# Fitting a minibinder to a histidine phosphatase

How do you hold on to a surface where arginines, histidines and acidic side chains lie among loops, beside a tryptophan and several prolines? Charges need partners to repay the water they lose, while rings offer nonpolar surface to cover. That is the problem posed by our target, a histidine phosphatase family protein from a Saprospiraceae bacterium.

Here is the target: MQKLIFVVRHAKSSWESPLKDLDRPLNDRGIRTAPIMAALFKDLILGPTLVISSPANRAFSTAKVFHAECQLEEPIKVVNDLYFGDEESYLESIRKVADKFRTVALFGHNPKVEDFSARVVNGYTGNVPTCAIMSFISEVNEWKEVDWSTIQYNKHYFPKELE

And here is our starting minibinder, 86 residues long: QIKFKFDENDPDFKFVKANIKQLSLENLQEYIYELRDALVEKLGQEKATPEQIANMEKEFYKHFGHKMTPEQKKFVKSVFEKLKNQ

Predicted starting complex, target first:
Amino acid sequence: MQKLIFVVRHAKSSWESPLKDLDRPLNDRGIRTAPIMAALFKDLILGPTLVISSPANRAFSTAKVFHAECQLEEPIKVVNDLYFGDEESYLESIRKVADKFRTVALFGHNPKVEDFSARVVNGYTGNVPTCAIMSFISEVNEWKEVDWSTIQYNKHYFPKELE
Amino acid sequence: QIKFKFDENDPDFKFVKANIKQLSLENLQEYIYELRDALVEKLGQEKATPEQIANMEKEFYKHFGHKMTPEQKKFVKSVFEKLKNQ
């Protein structure tokens, strides 16, 4: 069965205060952009959907907007290594998804989002802007079978292209 | 041809300038990627050329080079090299 994978770079954040990096909030542009992209995301997902987020406030805040827009019942799962790890951590999170889900969406950070996007089959090698939705497909029976050789880049959705 | 330039009145620039020694390597990486985002957005393209990234690197060192630790300079060099080779 075709499994849908989305990797989303968090919406734009603020630097204007001396907060810890994990605590930096979305800025005004990020607050405006996230709902627009969430509305699009709602039309892209298929079947039961799991949202996984980095612990960073900017990623989790973005994920909350998407999760609410899609009215998902499954709580957002927080995975620390979407912030502290590398693109392998994104693959490992995907491999651990329960097989009841058809769609997974991971909310994270560059360079890891760009590194993930470039590493898959027919990967995307350009800039991945804030709040971009990167779309991938994997044709496997179980999520644990997902690997770099099974993930195919599908397409991307950038906020500037929708405005 | 569009070249990267800092807006020295930008609150983000002012914050980073005042606090750069206390920023983690992860913070520096994210800030540099956000600078690249702004450049790419202004260019109207999906990526910047190695020459355009080199110009951004030069401007970055002009404003922050004397304020960074040796560890930060080594790391920032690696981030810009990665961006040039993207």

All the structures and binding effects we discuss are computed, not measured, and may be mistaken. Each mutant is made from the best design so far, which we call the template, and compared with it. The changes are always in the binder.

## Aspartate in place of Glu46

Following the change to aspartate at 46, the complex shows essentially unchanged predicted binding. This loop residue hydrogen-bonds to the target's Asn127 backbone to backbone, which either side chain allows. Aspartate avoids the nearby negative charge of target Glu161, with no evident benefit. We keep glutamate.

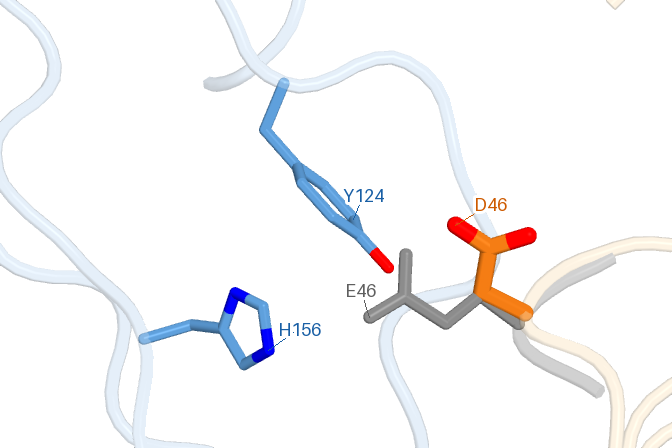
Aspartate in place of Glu46 near target Tyr124 and His156, with the old side chain gray, the new one orange and target residues blue. The close-ups each come from a single predicted structure, whose polar contacts are dashed; the text follows the consensus of the predictions, so the two can differ.

## Aspartates in place of Gln29 and Glu34

Under these two changes in helix 2, the modelled interface becomes far weaker. Asp29 still lies against target Pro111, but brings a charge to that nonpolar ring. Asp34 keeps the hydrogen bond to target Trp15 and gains a salt bridge to Arg9, yet stops packing on the tryptophan. Either change could be responsible, and we keep neither.

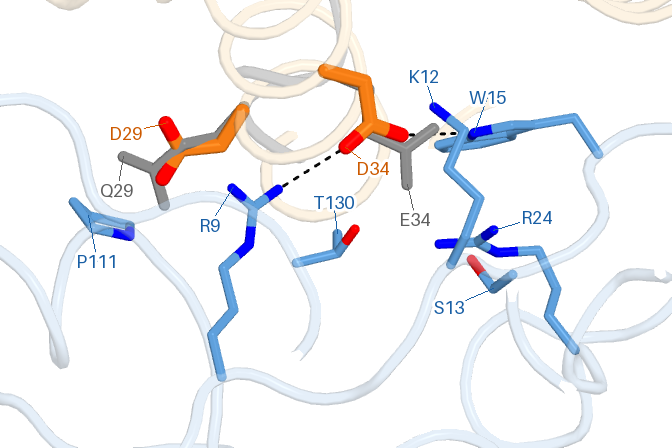
Aspartates in place of Gln29 and Glu34, with target Arg9, Trp15 and Pro111.

## Tryptophan in place of Phe15, proline in place of Glu41

With tryptophan and proline in place, the target is predicted to be engaged worse than by the template. The bigger ring in helix 1 still touches the target's own Trp15, but trades Pro18 for Glu16. Proline loses the salt bridge to target Arg29 and the backbone hydrogen bond to Lys160, and may also strain helix 2. We cannot separate these effects, and the template stands.

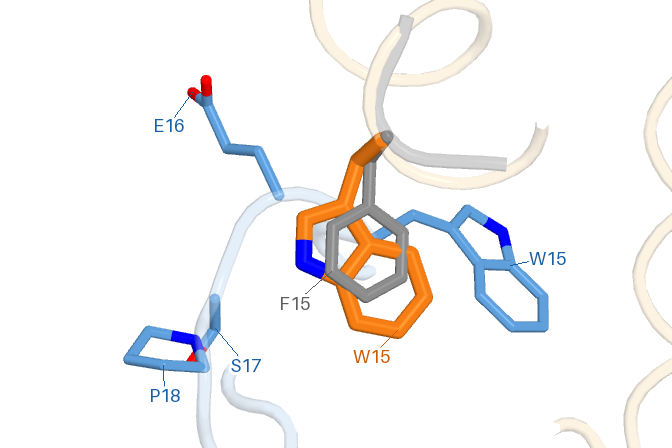
Tryptophan in place of Phe15, beside target Trp15, Glu16 and Pro18.

## Tryptophan in place of Gln29, glutamine in place of Asp37

Following this pair of changes, the complex shows severely impaired predicted binding. In the template, Gln29 rests on target Pro111 and Asp37 pairs with target Arg9. Added bulk or the lost charge might matter, but the mutant cannot be placed reliably on the target, so we have no new contacts to interpret. We set it aside.

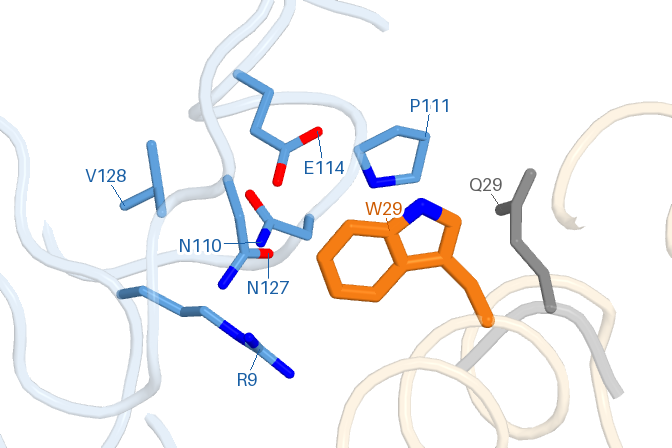
Tryptophan in place of Gln29, with target Asn110, Pro111 and Glu114.

## Asparagine in place of Glu26

Under the change to asparagine, the interface is expected to become neither stronger nor weaker. Glu26, in helix 2, packs on target Tyr83 and forms a salt bridge with Lys112. Asparagine exchanges both for a hydrogen bond to the tyrosine, suggesting that the charge is dispensable. The template stays.

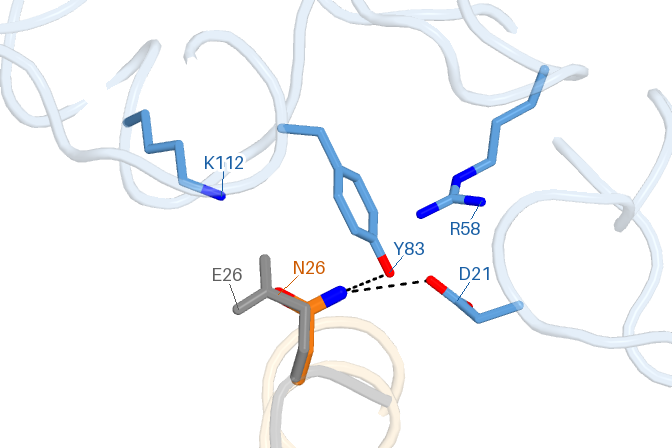
Asparagine in place of Glu26, near target Tyr83 and Lys112.

## Aspartate in place of Glu34

With only Asp34 in place, the target is engaged worse in the model than by the template. Again the salt bridge to target Arg9 appears, the hydrogen bond to Trp15 survives, and the packing goes. Glutamate's extra methylene against the indole ring seems worth more than a new ion pair, so we retain it.

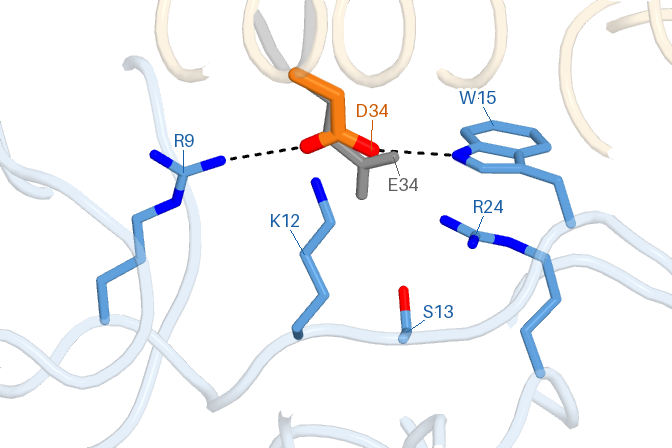
Aspartate in place of Glu34, with target Arg9 and Trp15.

## Serine in place of Phe15

Following the change to serine, the complex shows improved predicted binding. Phenylalanine packs on target Trp15 and Pro18, whereas serine hydrogen-bonds to that tryptophan's backbone. Meanwhile, binder Val16 comes to rest on the tryptophan, and binder Asn27 bonds to target Arg24. Perhaps a small side chain lets helix 1 settle closer to this loop. This mutant becomes our template.

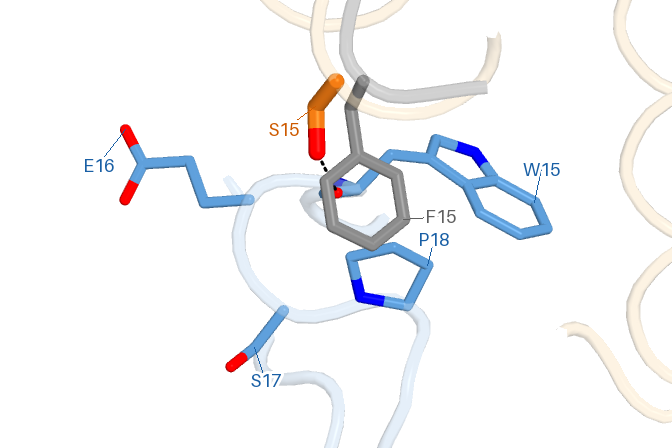
Serine in place of Phe15, beside the target loop from Trp15 to Pro18.

## Aspartate in place of Glu26, isoleucine in place of Glu30

Under these changes, the predicted interface becomes much weaker. Asp26 has no lasting contact with the target. Glu30, in helix 2, hydrogen-bonds to target His10 and pairs with Arg24 and Arg58, while isoleucine preserves only the packing on Trp15. Leaving those arginines without their acid is a plausible cause, though both changes remove contacts. Neither goes forward.

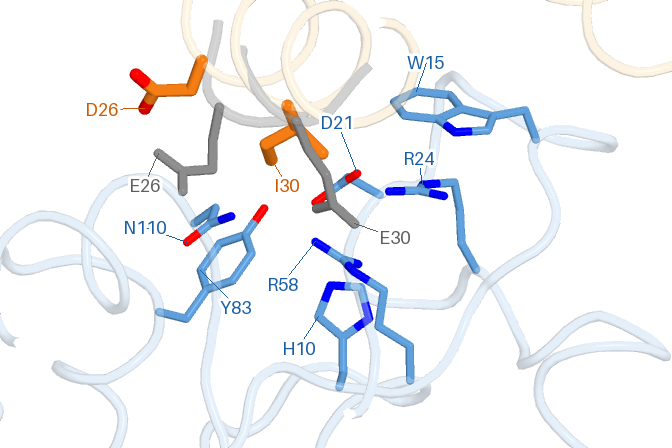
Isoleucine in place of Glu30 and aspartate in place of Glu26, with target His10, Arg24, Arg58 and Tyr83.

## Glutamine in place of Glu26, aspartate in place of Glu41

With glutamine and aspartate in place, the target is predicted to be engaged about as well as by the template. Gln26 keeps the packing on target Tyr83 and hydrogen-bonds to its backbone and to Lys112. Asp41 lets go of target Arg29 but retains the template's salt bridge to Lys160. Both positions seem to accept close relatives, and the template stays.

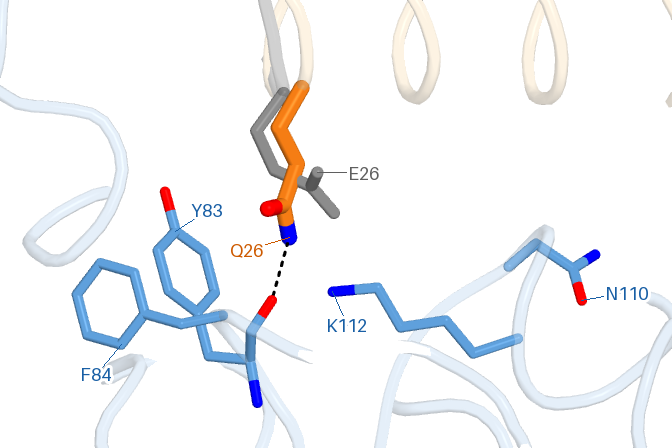
Glutamine in place of Glu26, near target Tyr83 and Lys112.

## Glutamate in place of Tyr31

Following the change to glutamate, the complex shows sharply impaired binding in the model. Both side chains reach from helix 2 to target Trp15, but a carboxylate is probably a poor substitute for an aromatic ring against the indole. Further along, binder Val40 loses contact with target Asn127. We keep tyrosine.

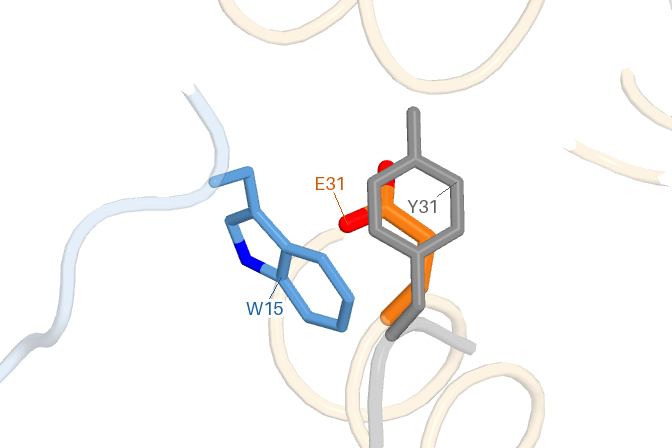
Glutamate in place of Tyr31, beside target Trp15.

## Phenylalanine in place of Tyr33, aspartate in place of Glu34

Under this combination, the computed interface becomes far weaker. Phenylalanine packs on target Asn110 and Pro111 just as tyrosine does, and Asp34 again trades packing on Trp15 for Arg9. Asp34 alone costs less, albeit on the earlier template, so the tyrosine hydroxyl may matter, though the contacts do not show how. We keep neither change.

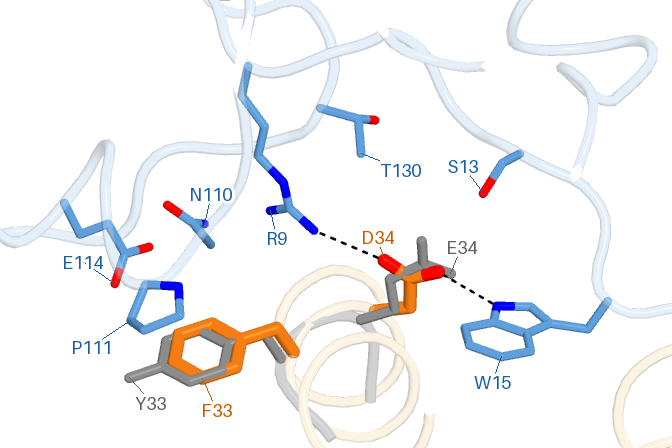
Phenylalanine in place of Tyr33 and aspartate in place of Glu34, with target Arg9, Trp15, Asn110 and Pro111.

## Lysine in place of Glu30, isoleucine in place of Val40

With lysine and isoleucine in place, the target is expected to be engaged worse than by the template. Lys30 packs on target Trp15 and Asp21, but gives up glutamate's polar bonds and puts a positive charge beside Arg58. Ile40, like valine, touches target Asn127. The charge reversal is the likelier cause, although it is not isolated. The template stands.

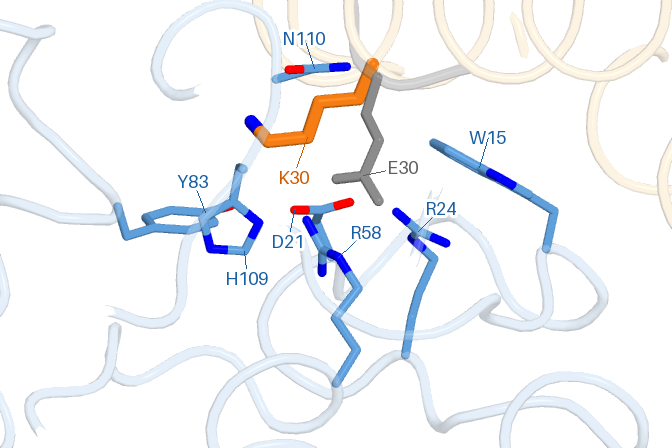
Lysine in place of Glu30, with target Asp21, Arg24 and Arg58.

## Valine in place of Ser24

Following the change to valine, the complex shows impaired predicted binding. Either residue only grazes target Asp21, so direct contacts explain little. Binder Asn27 does lose its bond to target Arg24, and serine may help shape the loop leading into helix 2. Serine stays.

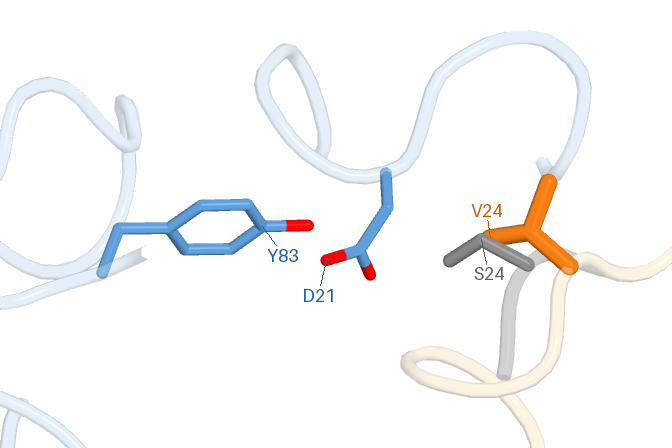
Valine in place of Ser24, near target Asp21 and Tyr83.

## Tryptophan in place of Gln29

Under this single change, the modelled interface becomes much weaker. Tryptophan extends glutamine's contact with target Pro111 to Asn110, while binder Glu34 gains a bond to target Ser13 and binder Asn27 loses its bond to Arg24. The bulk may displace helix 2, but these contacts hardly explain so large a loss. We retain glutamine.

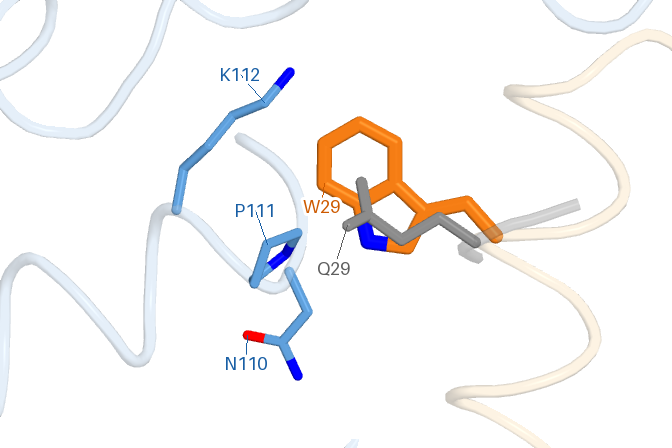
Tryptophan in place of Gln29, with target Asn110, Pro111 and Lys112.

## Glutamine in place of Asn27, leucine in place of Val40

With glutamine and leucine in place, the target is predicted to be engaged better than by the template. Gln27 still packs on target Trp15 and Asp21, and exchanges the hydrogen bond to Arg24 for bonds to Asp21 and the Pro18 backbone. Leu40 stays against target Asn127. Glutamine's reach and leucine's preference for helices could each help, so we credit the pair and keep both.

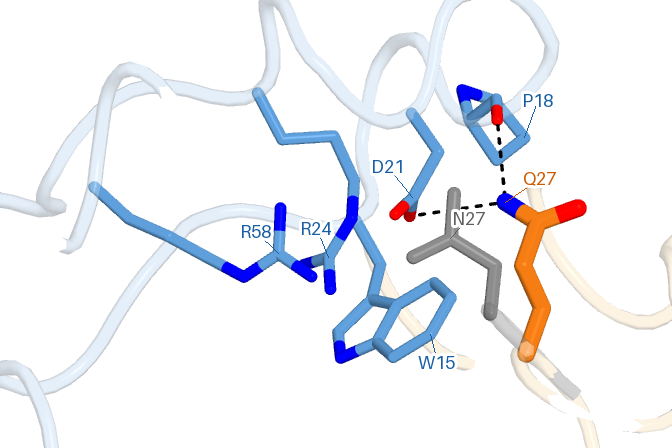
Glutamine in place of Asn27, with target Trp15, Pro18, Asp21 and Arg24.

## What this target asks of a binder

Our best design carries Ser15, Gln27 and Leu40. Its modelled interface is confident, and its predicted binding is far better than at the start.

Here is its sequence: QIKFKFDENDPDFKSVKANIKQLSLEQLQEYIYELRDALLEKLGQEKATPEQIANMEKEFYKHFGHKMTPEQKKFVKSVFEKLKNQ

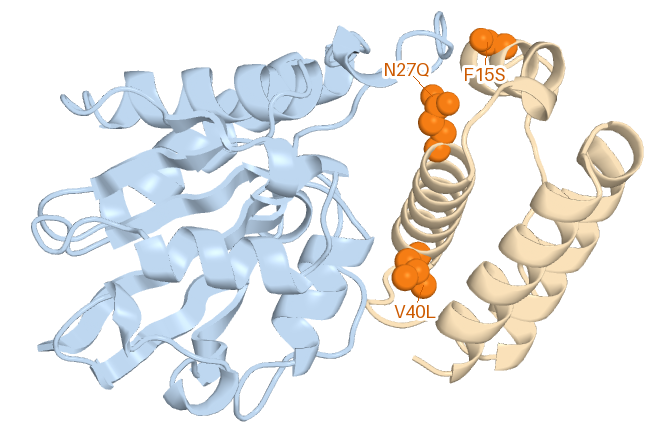
The final complex, with the target pale blue, the binder pale orange and the changed side chains as orange spheres.

Helix 2 carries most of the interface. The predictions favor surrounding the target's Trp15 with an aromatic ring at binder position 31 and a full-length glutamate at 34, with a small serine at 15 bonding to the loop backbone. They favor glutamate at 30, facing target His10, Arg24 and Arg58, and glutamine at 27 together with leucine at 40.

Against target Pro111, the preferred design retains Gln29 and Tyr33. Its Arg36, Asp37 and Glu41 pair with target Glu114, Arg9 and Arg29, respectively, although no mutant tests those pairs individually. Positions 26 and 46 appear more forgiving, accepting an amide and a shorter acid, respectively.

The predictions argue against tryptophan at 29, glutamate at 31, aspartate at 34 and valine at 24, and, less directly, against removing the acid at 30. On this surface they favor side chains of suitable length and charge over extra bulk.